The target was a putative hydrolase from Leptospira, possibly one domain of it, and the binder was a nanobody. Structures and outcomes alike were computed from modelled complexes, not measured, so whether any of these designs really binds is unknown. Numbering runs sequentially along each chain, so it differs from the usual antibody schemes.

Target sequence: MLPYQSFVNQLSRDFDAIPDTSETKSGVIFPLFGSKETAEGIILTERAKHLKSHPGQISFPGGVMETSDPNLLVTALREWEEEMGVERTALDILGKLQGLHTRTGFHITPFLAKYDGDFTFSQNKDEVERIILLPFSDLWTRPFYAIQIPGREPNHFAYYFDLPDGLLWGATCEMILRFLKEHSPFDRSPQIVQPNLTKPPYLDPKSL

Starting nanobody: EVQLVESGGGLVQAGGSLRLSCVASGITYPLKNMAWYRQPPGNERDWVATILSYSTSYADSVKGRFTVSRDNAKNTLYLQMNSLEPEDTATYYCWDITYDIWGQGTLVTVSS

Folding the sequences together gives this model.
């Protein structure tokens, strides 16, 4: 459990600012659930299985900035409503987190928010297979891996969690790890593993 | 349907004070996530202050001089501006962050 007051004053609040980058810009909602005083977990989605990119992957609700979006918070809130079927008024915005540069040419800006709704979602099945409630306790207790990327410097790792709801990895995992390291007492060391099709986390070495 | 209307701008001498108001009309919800921005003449819009449920925050250039507050009984956002400097000359805008609604702006001119 994480008290909101322990981290909200550390967050950026210039929500109209757009990152100065040539990368494709995207915004996501990083939605927390819990009590009025404490965050207890994260709301995520499983991407629909027919999607061209990242089918079935655990991700934050969000998407690519459209020409009509004046900033990335508008992008993130629009995508939240489209994907989750819940009005943006169920979100209490807490702040803007540091953006992430992906290897595929995206810049992802996460917006931390408290979800004040009743967990009755009407997700868009064309984009979202299901809603995932990830308790922080799973991030402290579930298998946590690091895979050294071949041909790179010795400390260049990809990180993974093996959760009850599936494998958490990629940009979503990286954003969660940054949040935990900067704003929580999280201090776990991952188990260093090799990519493997027959053992957890069941990862294709060619996908790295 | 929802409108934000700023007021309280004007001409003031350096070292003076002003209080800006932003009145919301047509809303069916309490004001929550709000901000002030300003656009100096011939320049881009700059962040001034943000007020959220759990916190307020200020740009470094105004910290200690400006105070944001809101009064939900009056559907009004305020910006108290003290120790004004010529560099504070700008059109000031309020912003409802959740719905992406901007006011029309109110001009503040600080003379030396």

In the starting model, the nanobody lay across a patch made of three parts of the target: a loop, R13 to D16; a strand, L91 to G95; and helix residues including Y4, V8, V74, R88 and T89. CDR2 covered the middle, where L52 packed against R13, F15 and L94 while Y54 reached Y4, L94 and K114. CDR1 placed K32 by D92 and N33 by I93. CDR3 set W95 and I97 against F15, with Y99 and D100 near T89 and V74. Framework residues added polar contacts, among them a salt bridge from R45 to D16.

Each variant below was built on the parent, meaning the best design so far, and compared with it.

## Variant 1: Y99→F and D100→H

Both changes sat side by side late in CDR3, and together they outperformed the parent in silico. Y99 had packed on the target's T89; F99 kept that contact and added R88. D100 had touched only V74, whereas H100 also packed on P70 and hydrogen-bonded to N71. Swapping an acid for a neutral-to-basic ring may have suited this edge better, but the two changes were not separated. The pair became the new parent.

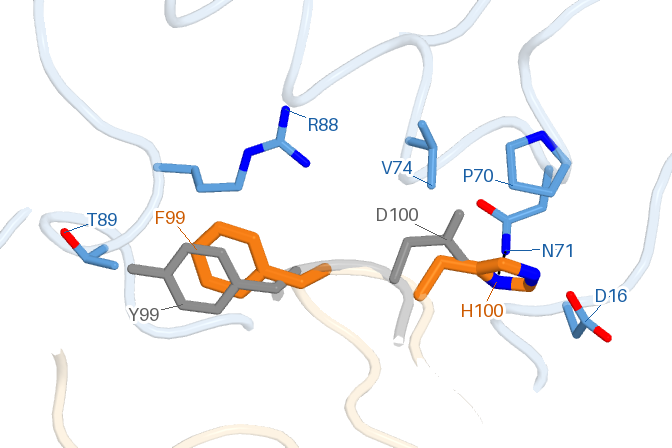
Close-up of Y99→F and D100→H, with the old side chains in gray, the new ones in orange and target residues including N71, V74, R88 and T89 in blue. The close-ups each come from a single predicted structure, whose polar contacts are dashed; some don't hold up in repeat predictions, and the text doesn't count them.

## Variant 2: L52→D and S55→E

Here two CDR2 residues became acidic, and the variant underperformed the parent by a wide margin in silico. L52 had packed on R13, F15 and L94; D52 kept only R13, through a salt bridge. S55 had hydrogen-bonded to R13, while E55 packed on V8 and N9 instead. The likely problem was a charge where a greasy side chain had covered F15 and L94, though E55 may have contributed. The parent stayed.

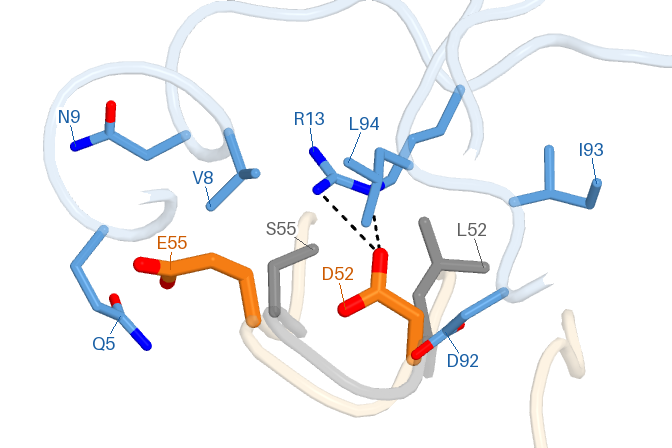
Close-up of L52→D and S55→E near the target's V8, R13 and L94.

## Variant 3: H100→I

This single CDR3 change put a branched, nonpolar side chain where a histidine had been. It underperformed the parent in silico, again by a wide margin. H100 had packed on P70 and V74 and hydrogen-bonded to N71, but the model could not place I100 with confidence, so its contacts explain little. One possibility is that a greasy side chain fits poorly at an edge that is partly polar. The parent was unchanged.

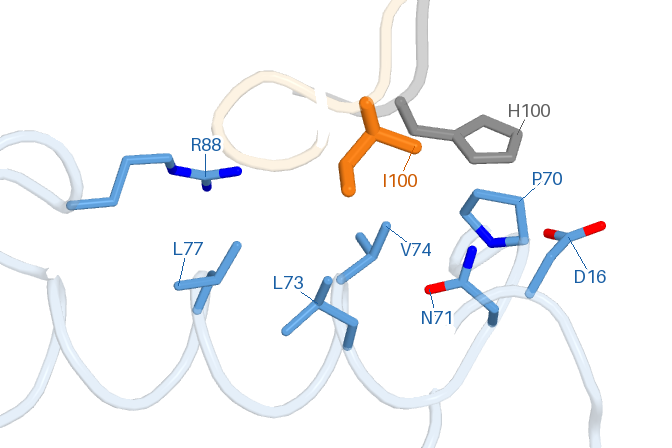
Close-up of H100→I near the target's P70, N71 and V74.

## Variant 4: I97→L and H100→N

Two CDR3 positions changed together, and the result outperformed the parent in silico. I97 had packed on F15 alone; L97 reached F15, L73 and I93. N100 kept V74 but gave up H100's contacts with P70 and N71. Elsewhere, Y37 regained hydrogen bonds to D14 and to the backbone of F15 and D16, while K32 lost its salt bridge with D92. The wider nonpolar contact of L97 was a plausible source of the gain, but this pairing could not prove it. Both changes were carried forward.

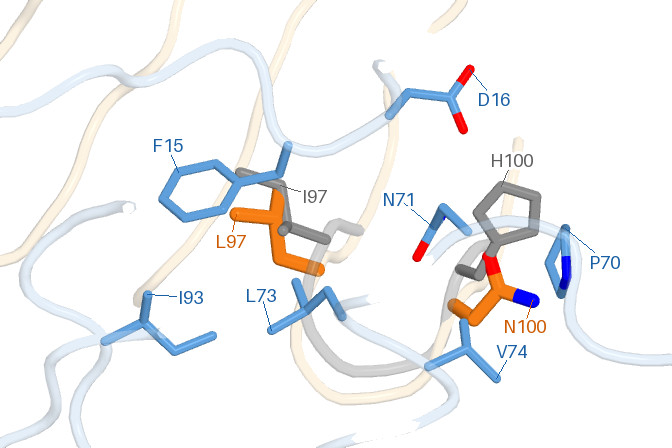
Close-up of I97→L and H100→N near the target's F15, L73, V74 and I93.

## Variant 5: L52→Q and L97→T

Both changes replaced a leucine with a polar residue, one in CDR2 and one in CDR3. The variant fell far short of the parent in silico. Q52 hydrogen-bonded to R13 and to the backbone of I93 and L94, yet it no longer packed on F15. T97 kept F15 but lost L73 and I93. Less nonpolar cover probably outweighed the new polar contacts, with the blame shared between two positions. The parent stood.

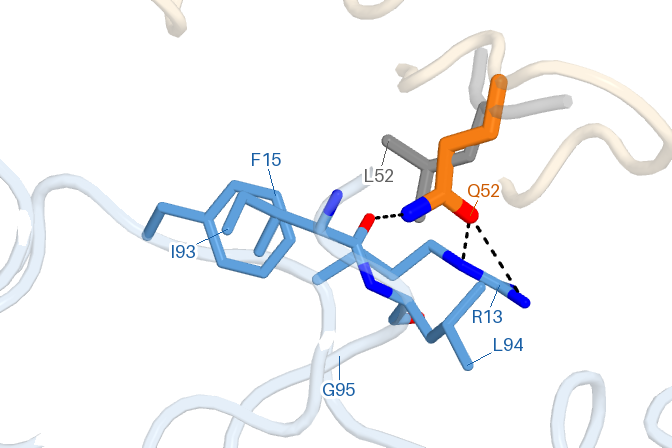
Close-up of L52→Q near the target's R13, F15, I93 and L94.

## Variant 6: N33→F and Y54→F

One change enlarged a CDR1 side chain, and the other removed a hydroxyl in CDR2. Together they underperformed the parent by a wide margin in silico. F33 packed on D92 as well as I93, N33's only contact. F54, however, kept just a marginal touch on D92, where Y54 had packed on Y4, L94 and K114 and hydrogen-bonded to the backbone of K36. The bulk of F33 may have displaced its neighbor, but this variant alone could not show which change did the harm. The parent was retained.

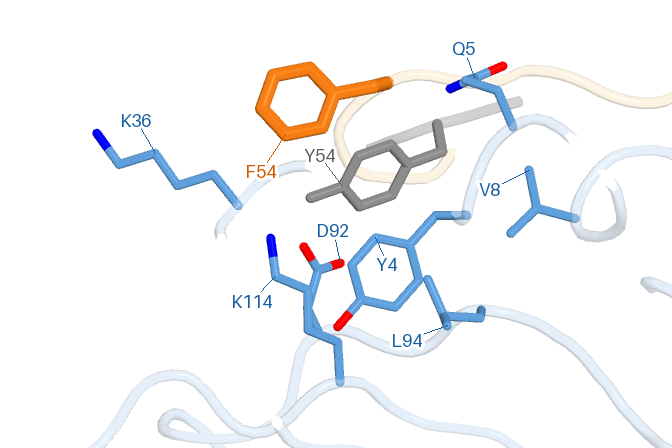
Close-up of Y54→F, from the variant that also carried N33→F, near the target's Y4, K36, D92, L94 and K114.

## Variant 7: L97→I

This change returned one CDR3 position to its starting residue while N100 stayed in place. It underperformed the parent in silico. I97 packed on F15 only, losing the L73 and I93 contacts of L97. The two side chains are equally greasy, so the difference probably came from shape. With position 97 now isolated, leucine looked like a real contributor to variant 4's predicted gain. The parent kept L97.

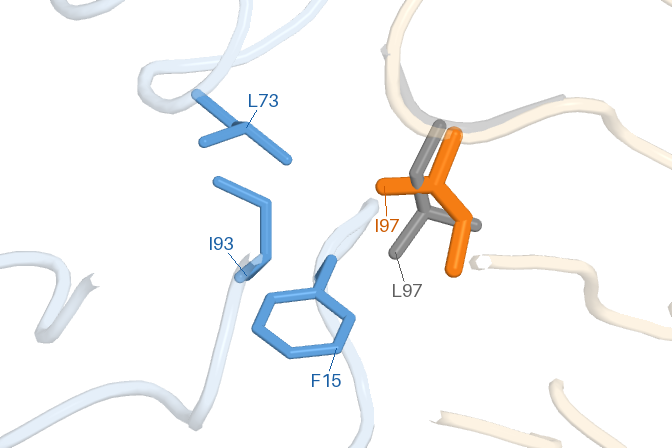
Close-up of L97→I near the target's F15, L73 and I93.

## Variant 8: Y54→F

The CDR2 change from variant 6 was tried here without N33→F, and it performed on a par with the parent in silico. F54 still packed on Y4, L94 and K114, and its backbone hydrogen bond to Q5 remained. Only the side chain's hydrogen bond to the backbone of K36 went. The ring therefore seemed to matter more than the hydroxyl. The result also points to N33→F, or its combination with F54, as the trouble in variant 6. With no gain, the parent stayed.

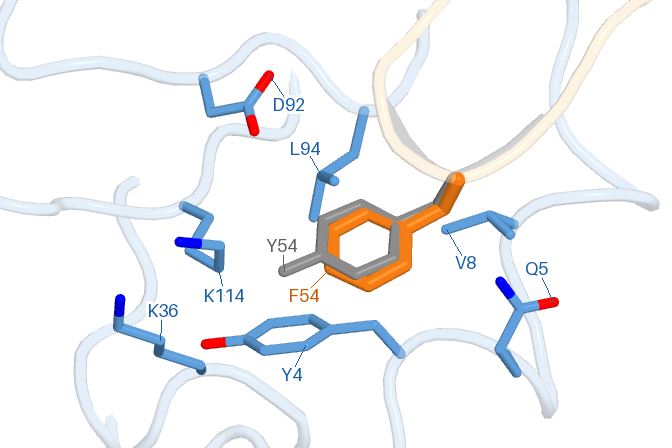
Close-up of Y54→F as a single change, near the target's Y4, Q5, K36, L94 and K114.

## Variant 9: L52→I

This CDR2 change exchanged one nonpolar side chain for another of the same size. Even so, it underperformed the parent by a wide margin in silico. I52 kept R13 and L94 but lost F15. N33 gained hydrogen bonds to D92 and to the backbone of I93, and these evidently did not compensate. Since greasiness was preserved, the branched shape is the likelier culprit. The parent kept L52.

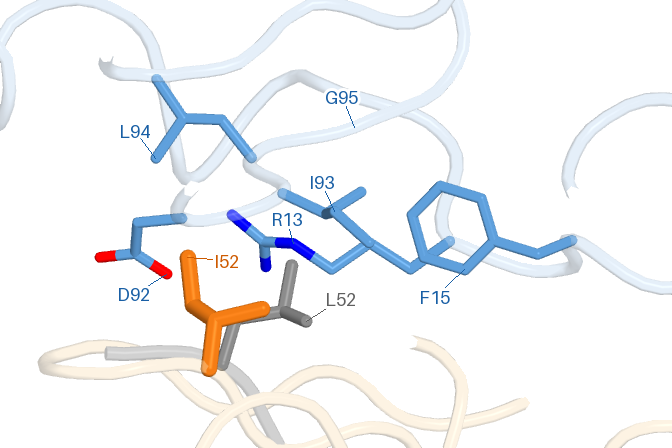
Close-up of L52→I near the target's R13, F15 and L94.

## Variant 10: K32→G and S57→L

One change stripped a CDR1 side chain, and the other enlarged a small residue at the end of CDR2. The pair fell far below the parent in silico. G32 made no steady contact in place of K32's packing on D92, and L57 moved from R13 to V8. Y37 also lost its hydrogen bonds to D14 and to the backbone of F15 and D16. Losing a positive side chain beside an acidic residue may have hurt, but L57 could equally be responsible. The parent was unchanged.

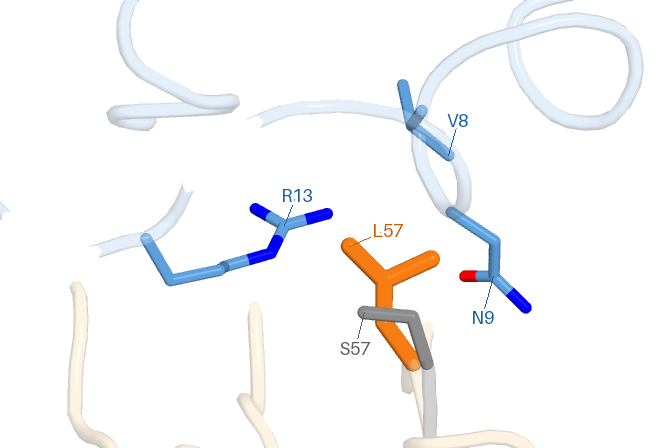
Close-up of S57→L near the target's V8, N9 and R13, with the old binder laid onto the new pose.

## Variant 11: L52→R and F99→D

Both changes put a charge in place of a nonpolar side chain, one in CDR2 and one in CDR3. The variant underperformed the parent by a wide margin in silico. Neither new residue could be placed confidently, so there are no new contacts to interpret. What was given up is clearer: L52's packing on R13, F15 and L94, and F99's on T89. Placing R52 near the target's R13 would also risk repulsion between like charges. The parent remained.

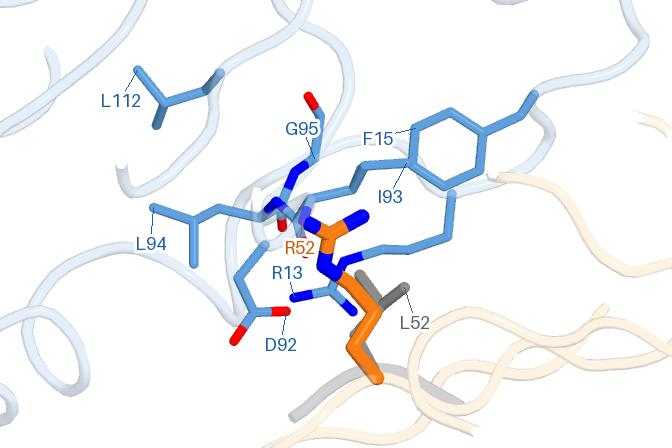
Close-up of L52→R, laid onto the earlier design's pose, near the target's R13, F15 and L94.

## Variant 12: S57→G

This single change removed the small side chain at the end of CDR2, and the variant outperformed the parent in silico. Direct contact shrank, since S57 had packed on R13 and G57 hardly met it. The neighbors gained, however: S55 now packed on V8, and the backbone of T56 hydrogen-bonded to R13. Glycine's small size and flexibility may have let this stretch settle closer. G57 joined the parent.

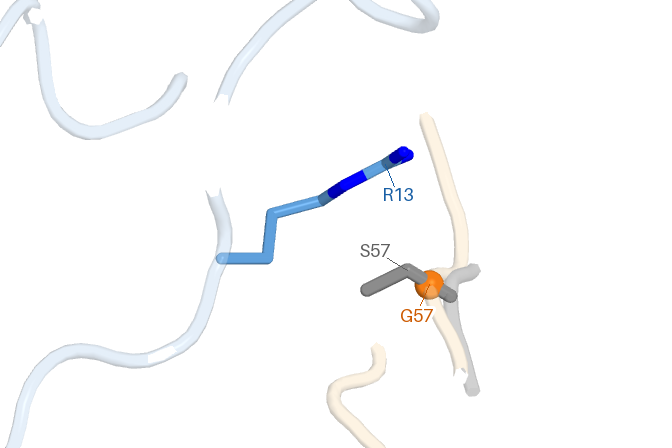
Close-up of S57→G beside the target's R13.

## Variant 13: T50→S and Y54→R

Two CDR2 residues changed, one losing a methyl group and the other trading a ring for a positive charge. The variant underperformed the parent in silico. S50 kept the hydrogen bond to the backbone of R13 but lost the packing on R13 and F15. R54 formed a salt bridge with D92, yet it lost V8 and Q5 and sat close to K114, which carries the same charge. That repulsion may have offset the salt bridge, though S50 cannot be cleared. The parent stayed.

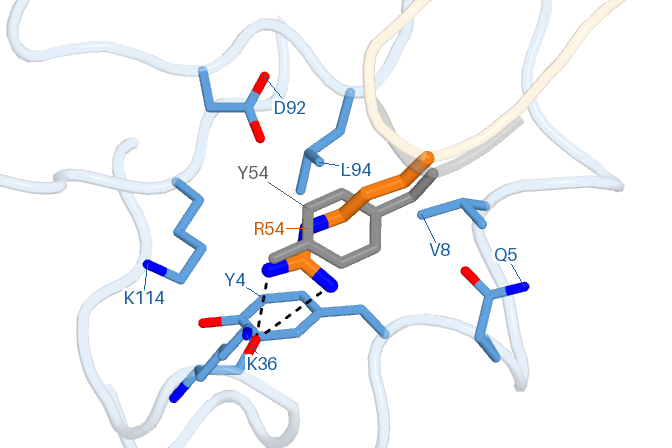
Close-up of Y54→R near the target's Y4, K36, D92 and K114.

## Variant 14: Y54→N and N100→D

A CDR2 ring became a small polar side chain, and an acid returned to CDR3. Together they underperformed the parent in silico. N54 had only a glancing contact with Q5, in place of Y54's packing on Y4, V8, L94 and K114. D100 still packed on V74, as N100 had. The contacts therefore suggest that the missing ring did more damage, without ruling out the added charge. The parent was kept.

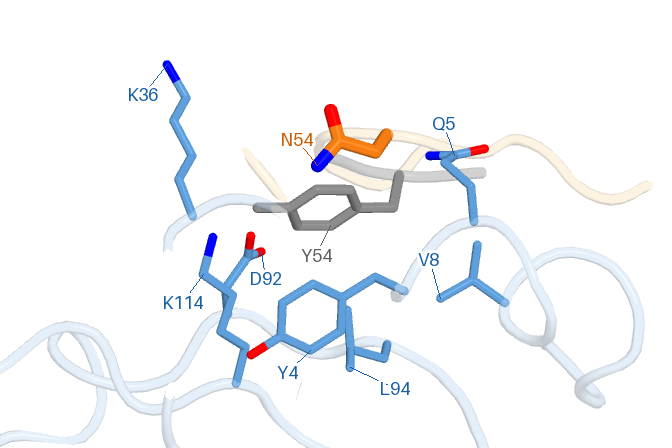
Close-up of Y54→N near the target's Y4, Q5, V8, L94 and K114.

## Variant 15: K32→R and N33→L

Both changes fell in CDR1, one keeping its positive charge and the other swapping a polar side chain for a nonpolar one. The variant performed on a par with the parent in silico. R32 made a salt bridge with D92 and a hydrogen bond to the backbone of L91. L33 packed on D92 as well as I93, but L97 lost its own contact with I93. Gains and losses may have canceled out. Nothing was carried forward.

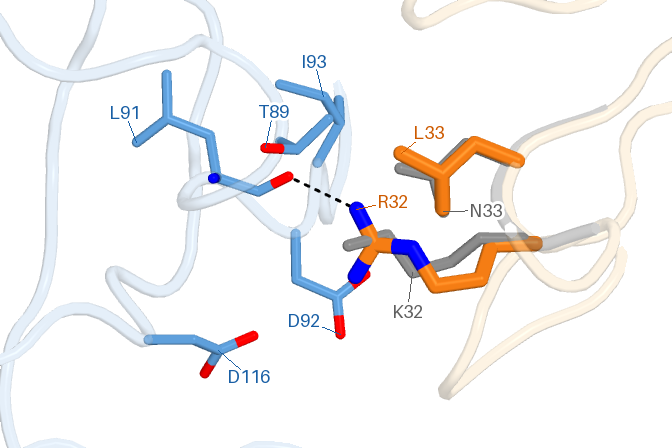
Close-up of K32→R and N33→L near the target's T89, L91, D92 and I93.

## Variant 16: S55→I

This single CDR2 change replaced a small polar side chain with a bulkier nonpolar one. It underperformed the parent by a wide margin in silico. I55 still packed on V8 but could not keep S55's hydrogen bond to R13. The contact between Y54 and V8 and the backbone hydrogen bond from T56 to R13 disappeared too. Lost polarity and added bulk are both plausible causes. The parent kept S55.

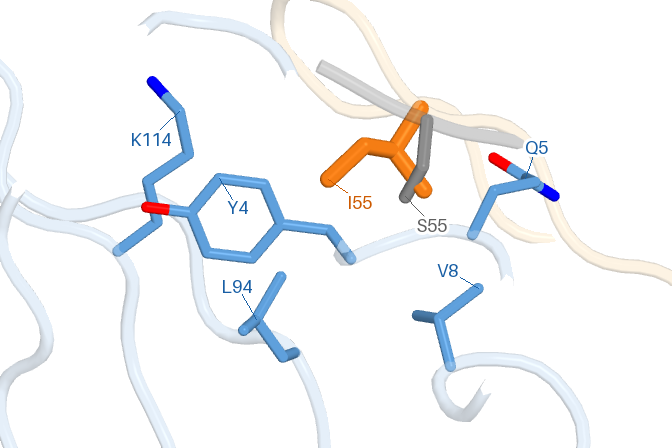
Close-up of S55→I near the target's Y4, Q5 and V8, with the old binder laid onto the new pose.

## The final design and what this target wants

The best design overall was the parent that came out of variant 12. It differed from the start by I97→L, S57→G, Y99→F and D100→N, and it far outperformed the start in silico.

Final nanobody: EVQLVESGGGLVQAGGSLRLSCVASGITYPLKNMAWYRQPPGNERDWVATILSYSTGYADSVKGRFTVSRDNAKNTLYLQMNSLEPEDTATYYCWDLTFNIWGQGTLVTVSS

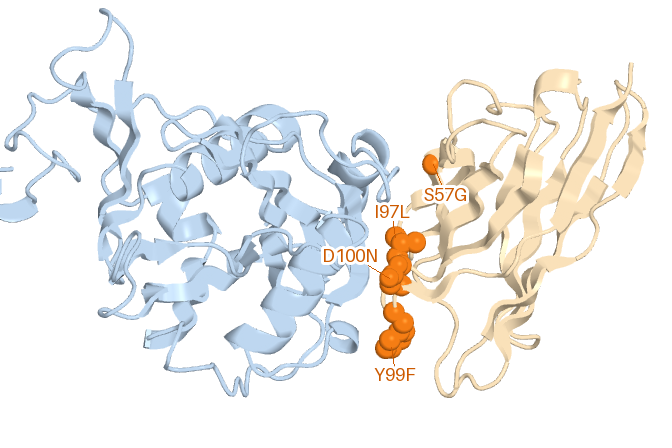
The whole final complex, with the target in pale blue, the binder in pale orange and the side chains that differ from the start as orange spheres.

The predictions favor a nonpolar center with polar contacts around it. Position 52 was the least forgiving: leucine covered R13, F15 and L94, and every replacement fell far behind, although only isoleucine was tested alone. Position 97 also favored leucine, which reached F15, L73 and I93.

Position 54 favored an aromatic ring against Y4, L94 and K114. Tyrosine and phenylalanine were equivalent there, while arginine and asparagine appeared only in weaker pairs. Position 55 favored a small serine able to hydrogen-bond to R13, and position 57 favored glycine.

In CDR1, a positive side chain at 32 suited D92, and lysine and arginine both appeared workable. Position 33 tolerated leucine alongside R32, but phenylalanine is a risk. Late in CDR3, phenylalanine at 99 and asparagine at 100 belonged to the best design, though neither was isolated; isoleucine at 100 is best avoided.

W95, T98 and the framework contacts of Y37, R45, W47 and W102 were never varied, so their importance is untested. The broader caution is that new hydrogen bonds or salt bridges did not make up for lost packing at the center.